The site on this bacterial RiboL-PSP-HEPN domain-containing protein posed a problem of mixed chemistry. Its helices presented aromatic and aliphatic side chains alongside arginines, lysines and histidines, so a binder had to cover a greasy surface without burying unpartnered charges. The starting design, a 93-residue minibinder, met it with its second and third helices. None of these binders was made or assayed; all structures and binding effects were predicted.

Target sequence: MEKLPEIKASYDWFFAHYQAEISDRAKGNDIAGIDRMELRRDILERGIFVLMFGQFEKAVNSKFEDAVNARAANPDWTHRRGWDTPSVKAKKVPFDTRLAMVLDSRKPSFGRILQTYAIRNHCAHGGTTSAVGSIDALVADLYRWHGELRN

Starting binder: LSADARRRIARGKRVRDELREAVPESGSTAFHLMLIFFELALEKVAELAEDVDEGGDPEINRGTIGDLLAILDVLAEDAEEFMAAYRRRKRRQ

The predicted pose of the binder on its target:
């Protein structure tokens, strides 16, 4: 998850910027201005969520492709069984299947990762990032989940 | 992709290109952090648009593209304002 620290630093800067704008507008009793800045902050948070989870998804794809390549290189056909075909490329395989290749589906993290993926895919209005907790909590979860991946 | 999405992507690319010039010239941390968002968001939009064409889930990908375009629009407005202010100060020097 190479760029996750940079995405976090960018989020922290923009979040502080919008919070300062909200504070300034509160001093002037500008309710409409507060609503606009809160909307921009919420948009930032959703976009950051997509970018941060994208870093984890890249790590899953890398582990998945390593696992596929190792199986495709087996000299015994009974172990290759189509692993050396284009149909098992990461962009052709659903995320839940890619994840199952590199994380035991019986681990609690497996279900939590899929819930987070579903939230990313179907933005729940009024609470998409609230359903996953704070951005700090998301970063901590992504690092923990990354450490559990095995090829 | 819709004509509207293509226009929003093109705006994002123009701002990214301007930021690529402004970062080394200014040494600005703010411009660098804006550039990070533009580079990654535009890269992800292109990836998702390609996946739709190659059999990805179209509804999911369109929703995710919409989220990324929304952040790009917000950041493009801010980046244009910051770069305009920077250029005015530079001309006065």
């Amino acid at each position: 998850m190479e760029k996750l620290p940079e995405i976090k630093a960018s989020y922290d800067w923009f979040f502080a910027h919008y919070q300062a704008e909200i504070s300034d507008r509160a001093k002037g009793n500008d309710i409409a201005g507060i609503d606009r800045m809160e909307l921009r902050r919420d948009i930032l948070e959703r976009g950051i969520f997509v970018l941060m989870f994208g870093q984890f998804e890249k790590a899953v794809n890398s582990k998945f492709e390593d696992a596929v390549n190792a199986r495709a290189a087996n000299p015994d056909w009974t172990h290759r069984r189509g692993w050396d075909t284009p149909s098992v490329k990461a962009k052709k395989v659903p995320f839940d299947t890619r994840l199952a290749m590199v994380l035991d589906s019986r681990k609690p993290s497996f279900g939590r990762i899929l819930q987070t993926y579903a939230i990313r895919n179907h933005c729940a209005h009024g609470g998409t990032t609230s359903a996953v907790g704070s951005i700090d909590a998301l970063v901590a979860d992504l690092y923990r989940w990354h450490g559990e991946l095995r090829n | 992709l819709s004509a509207d999405a293509r226009r929003r992507i093109a705006r994002g690319k123009r701002v990214r290109d301007e930021l690529r010039e402004a970062v080394p010239e200014s040494g600005s941390t703010a411009f660098h952090l804006m550039l990070i968002f533009f580079e990654l968001a535009l890269e992800k939009v292109a990836e998702l648009a390609e996946d739709v064409d190659e059999g990805g889930d179209p509804e999911i990908n369109r929703g995710t593209i919409g989220d990324l375009l929304a952040i790009l629009d917000v950041l493009a407005e801010d980046a244009e304002e910051f770069m305009a202010a920077y250029r005015r100060r530079k001309r006065r020097q």

Each round made one substitution in the parent sequence, meaning the best binder up to that point.

## Round 1: Ile60 to Leu

The predicted consequence of Ile60 to Leu was preserved binding. Either isomer, on helix 3, rested against target Asn121, suggesting that the position of the branch mattered little. The parent sequence kept Ile60.

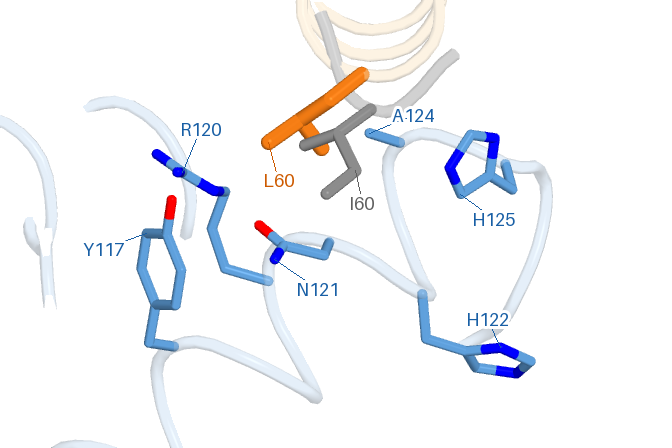
Binder Ile60 (gray) to Leu (orange), with target residues including Asn121, Ala124 and His125 in blue. Only one of the repeated predictions is pictured each time, with dashes for its possible hydrogen bonds; some don't hold up in repeat predictions, and the text doesn't count them.

## Round 2: Asp67 to Tyr

The Asp67 to Tyr variant showed poorer predicted binding. On helix 3, aspartate had only grazed target Arg46, Val50 and Cys123. Tyrosine leaned on Arg46 and Val50, but binder Thr64 lost target Val50 and binder Ile71 lost target Leu44. The ring may have displaced its neighbours, and it was dropped.

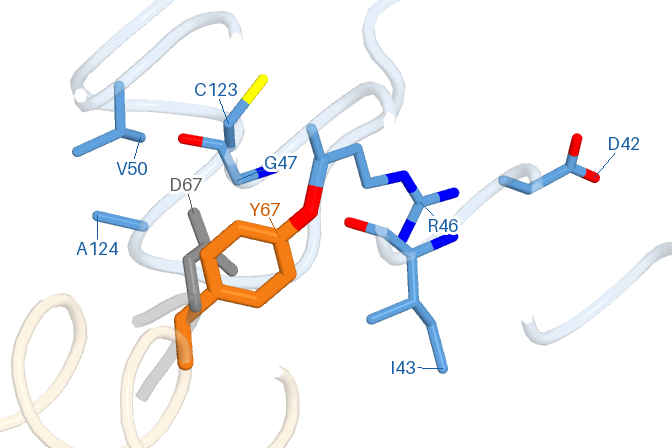
Asp67 to Tyr, with target Arg46, Val50 and Cys123.

## Round 3: Asp67 to Glu

What Asp67 to Glu produced in the model was essentially unaltered binding. The longer acid formed a salt bridge with target Arg46, and binder Asp51 and Gly56 engaged target Lys91. Contacts lost elsewhere with target Val50, Leu51 and Glu57 perhaps offset those gains. Asp67 stayed.

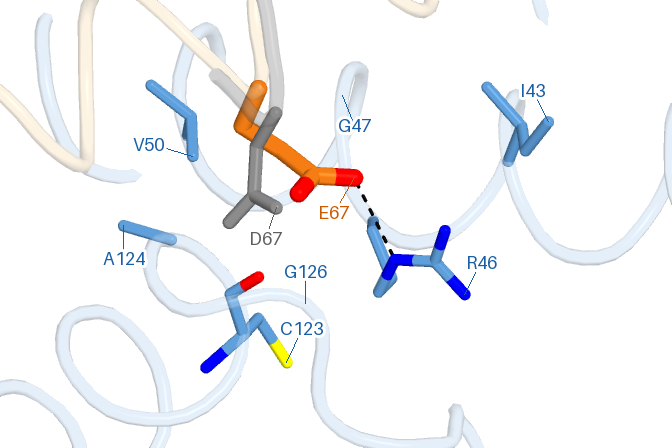
Asp67 to Glu, with target Arg46, Val50 and Cys123.

## Round 4: Phe82 to Met

When Phe82 to Met was tried, modelled binding held steady. The helix 3 ring had lain against target Trp13, whereas methionine found no lasting partner; elsewhere, binder Asp67 paired with target Arg46. The aromatic contact seemed dispensable, though Phe82 was retained.

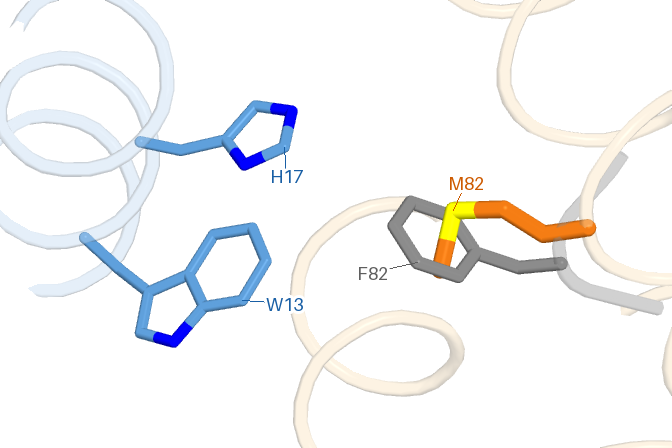
Phe82 to Met, with target Trp13 and His17.

## Round 5: Leu40 to Phe

With Leu40 to Phe included, the binder was expected to track the parent sequence closely. This helix 2 position kept target Lys3 and Ile7 and exchanged target Leu51 for Glu6, while binder Lys44 took up Leu51. Either hydrophobic residue apparently served, and Leu40 remained.

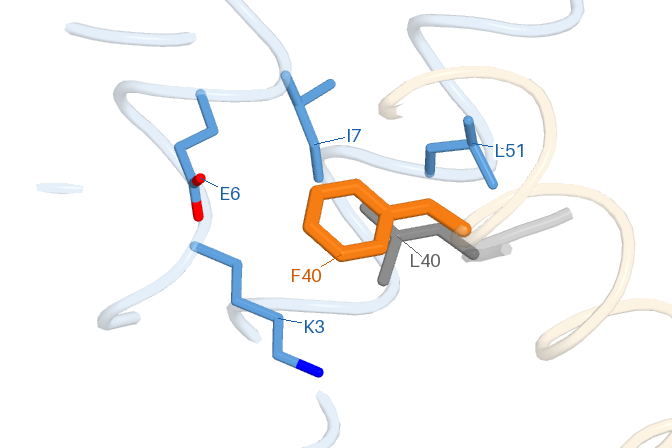
Leu40 to Phe, with target Lys3, Glu6, Ile7 and Leu51.

## Round 6: Ala41 to Trp

The computed consequence of Ala41 to Trp was weakened binding. Alanine, on helix 2, had scarcely reached target Leu51; the indole pressed against it and target Gly47. Despite new salt bridges elsewhere, binder Ile60 lost target Asn121, and binder Thr64 and Leu68 lost target Val50, as though the bulk had levered helix 3 away. Ala41 was kept.

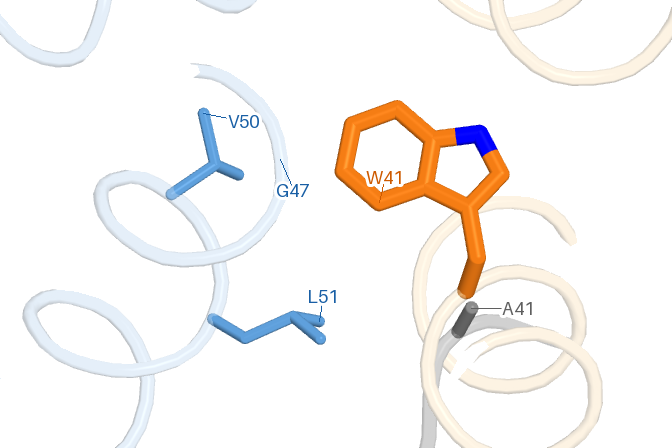
Ala41 to Trp, with target Gly47, Val50 and Leu51.

## Round 7: Thr64 to Leu

The Thr64 to Leu variant showed better predicted binding. Threonine, on helix 3, had met only target Val50; leucine held that contact and extended to target Arg120 and Ala124. A longer, wholly nonpolar side chain probably filled this patch without the cost of burying a hydroxyl. Binder Lys44 also traded its salt bridge with target Glu57 for contact with Leu51, and binder Glu47 paired with target Lys58. This variant became the parent sequence.

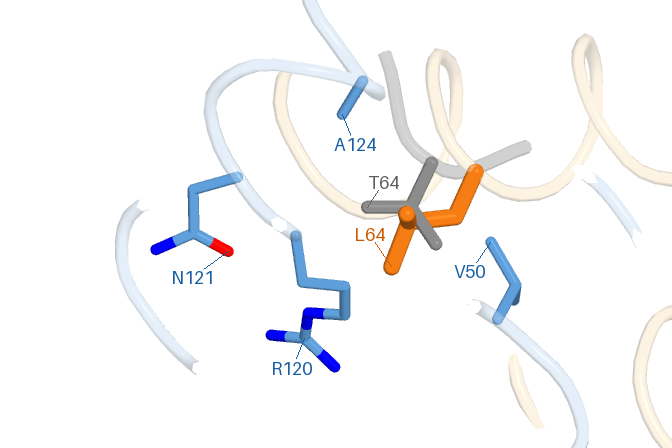
Thr64 to Leu, with target Val50, Arg120 and Ala124.

## Round 8: Asp78 to Gln

Asp78 to Gln produced weaker modelled binding. The helix 3 carboxylate had formed a hydrogen bond with target Tyr18 and a salt bridge with target Arg40. Neutral glutamine gave up both and hydrogen-bonded to target His17, apparently a poor exchange for a charge pair. Asp78 stayed.

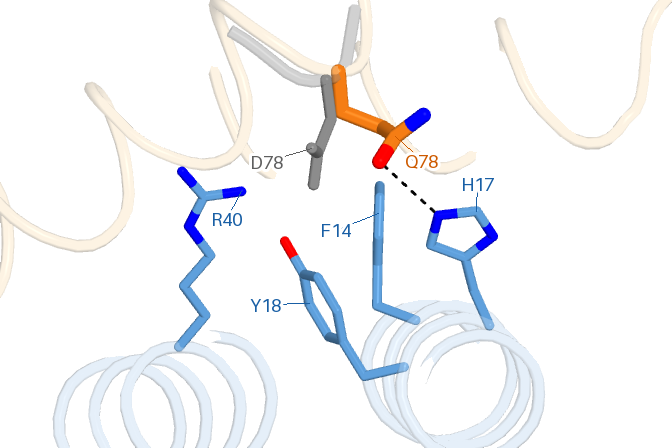
Asp78 to Gln, with target His17, Tyr18 and Arg40.

## Round 9: Val74 to Trp

Val74 to Trp was tried, and predicted binding dropped. Tryptophan kept valine's contacts with target Arg40 and Ile43 and added Leu39, but binder Leu68, also on helix 3, lost target Val50. The large ring may have unseated the helix, and it was not carried forward.

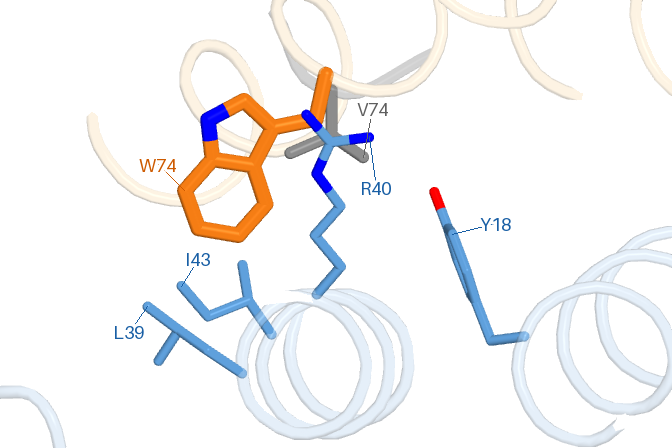
Val74 to Trp, with target Leu39, Arg40 and Ile43.

## Round 10: Leu64 to Phe

Carrying Leu64 to Phe, the binder was expected to underperform the parent sequence. The ring retained target Arg120 and Ala124 but left Val50 for Asn121, while binder Phe37 gained target Tyr11. A flat, rigid group probably could not fit against Val50 as leucine had. Leu64 remained.

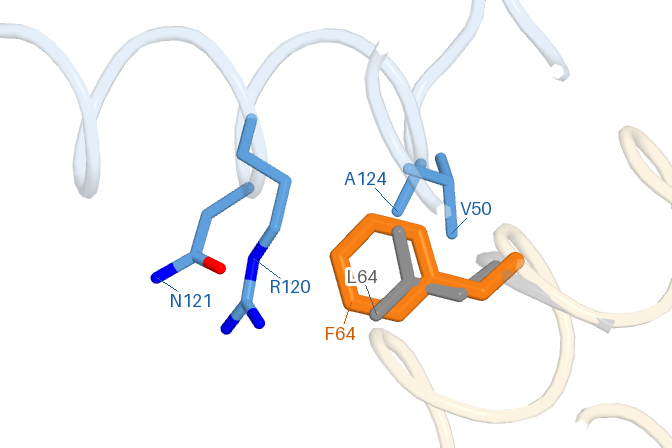
Leu64 to Phe, with target Val50, Arg120, Asn121 and Ala124.

## Round 11: Ala30 to Glu

The modelled result of Ala30 to Glu was preserved binding. Both residues sat against target Trp13 from helix 2, and no other contact changed, possibly because the flexible acid could point its charge toward solvent. The parent sequence kept Ala30.

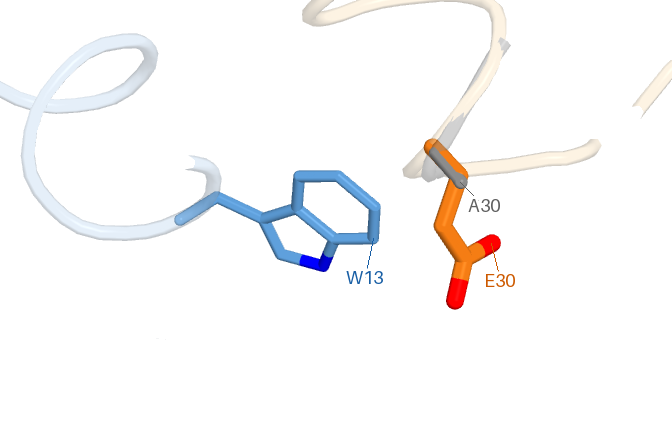
Ala30 to Glu, with target Trp13.

## Round 12: Leu75 to Ala

The Leu75 to Ala variant showed better computed binding. Alanine still reached target Phe14 from helix 3, while binder Leu33 and Met34 lost packing with target Ser10 and Phe14, respectively. The contacts did not explain the gain, although relief of crowding was a possibility. Ala75 joined Leu64 in the parent sequence.

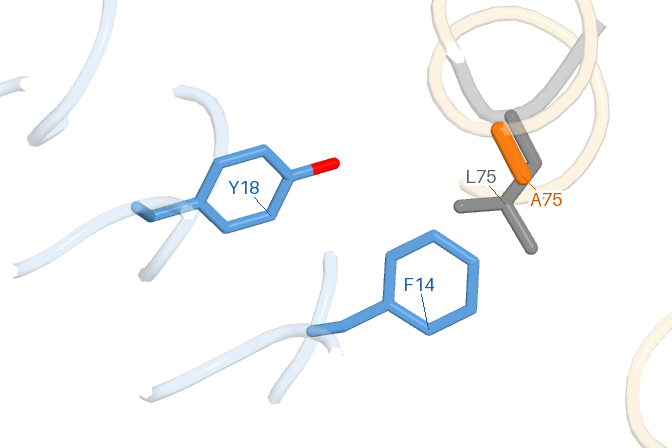
Leu75 to Ala, with target Phe14 and Tyr18.

## Round 13: Leu64 to Tyr

What Leu64 to Tyr produced was far weaker predicted binding. Tyrosine hydrogen-bonded to target Arg120 and Asn121 but, like phenylalanine, lost Val50, and the contacts of binder Leu68 and Ile71 shifted. The new hydrogen bonds presumably could not repay an ill-fitting ring and the removal of water from its hydroxyl. Leu64 was retained.

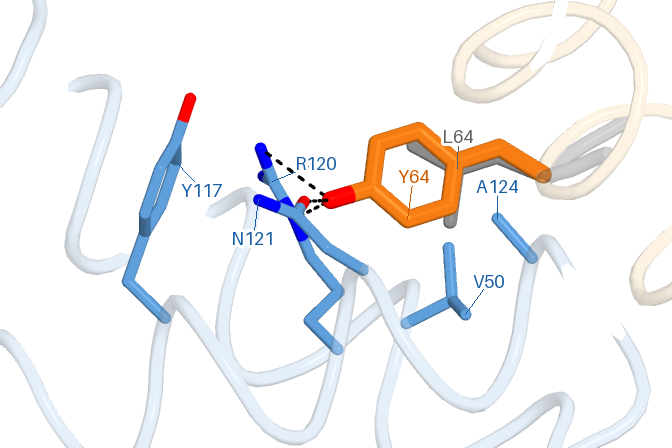
Leu64 to Tyr, with target Val50, Arg120, Asn121 and Ala124.

## Round 14: Ala30 to Phe

When Ala30 to Phe was tried, modelled binding fell sharply. Phenylalanine touched target Trp13 as alanine had, and binder Phe37 gained target Ser10, but binder Ile60 and Leu68 lost target Ala124 and Gly47, respectively. Since glutamate had been tolerated, rigid bulk tilting the binder was a plausible cause. Ala30 stayed.

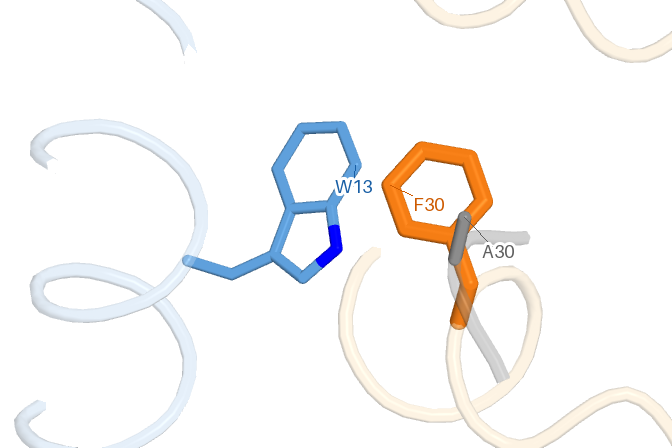
Ala30 to Phe, with target Trp13.

## Round 15: Val74 to Trp

With Val74 to Trp included, now alongside Ala75, the binder was predicted to underperform the parent sequence. The indole again added target Leu39 to Arg40 and Ile43. Despite some gains elsewhere, binder Leu64 and Leu68 lost target Val50, and binder Ile60 lost target His125. A smaller neighbour apparently had not made room for the ring, and Val74 remained.

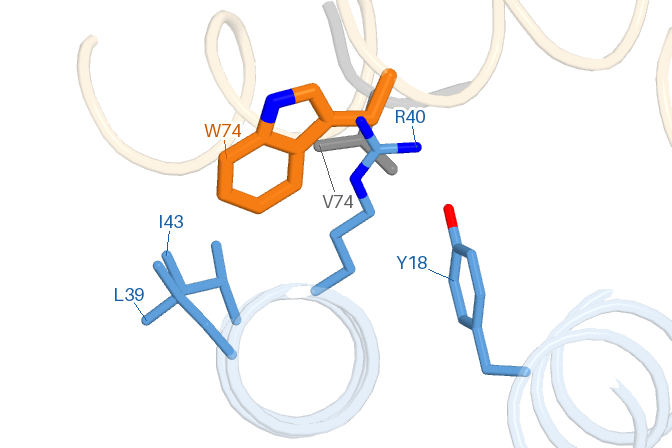
Val74 to Trp, with target Tyr18, Leu39, Arg40 and Ile43.

## Round 16: Ile71 to Ala

The predicted consequence of Ile71 to Ala was strengthened binding. Isoleucine, on helix 3, had touched target Ile43 and Leu44; alanine kept only Leu44. On helix 2, binder Leu33 and Ile36 settled against target Ser10 and binder Met34 regained target Phe14, though binder Glu47 lost its salt bridge to target Lys58. Trimming the side chain may have let that helix sit closer. The substitution was kept.

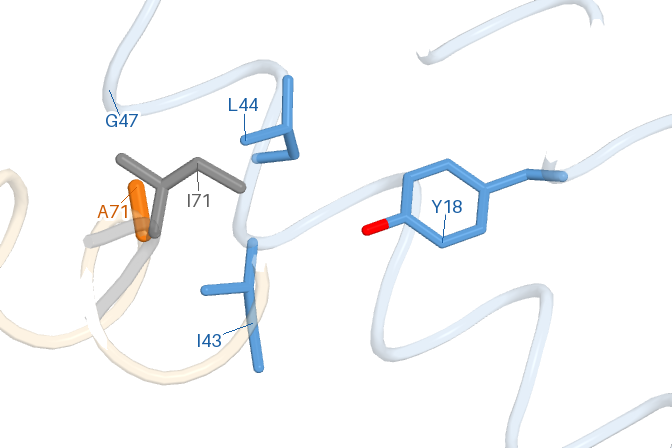
Ile71 to Ala, with target Ile43, Leu44 and Gly47.

## The resulting binder

The best design combined Thr64 to Leu, Leu75 to Ala and Ile71 to Ala. Its interface was modelled with confidence, and it was predicted to bind far better than the starting design.

Final binder: LSADARRRIARGKRVRDELREAVPESGSTAFHLMLIFFELALEKVAELAEDVDEGGDPEINRGLIGDLLAALDVAAEDAEEFMAAYRRRKRRQ

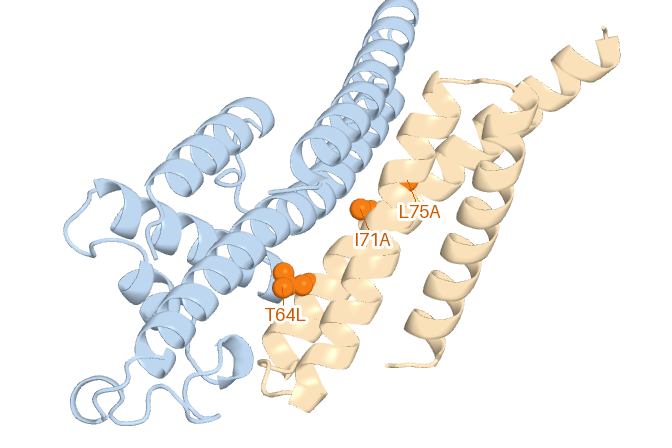
The whole final complex, with the target pale blue, the binder pale orange and the substituted Leu64, Ala71 and Ala75 side chains as orange spheres.

The predictions favored a closely fitted nonpolar face with paired charges beside it. Binder Leu33, Met34, Phe37 and Leu68 covered target Trp13, Phe14, Leu44, Val50 and Leu51, although those binder positions were never varied. Position 64 did best with leucine spanning target Val50, Arg120 and Ala124, positions 71 and 75 with small alanines, and position 78 with an acid facing target Tyr18 and Arg40.

Similar side chains were tolerated at binder positions 40, 60, 67 and 82, as was glutamate at 30. The predictions favored keeping the charge at 78 and avoiding aromatic rings at 30, 41, 64, 67 and 74, where added bulk repeatedly cost contacts on the target helix bearing Gly47 and Val50.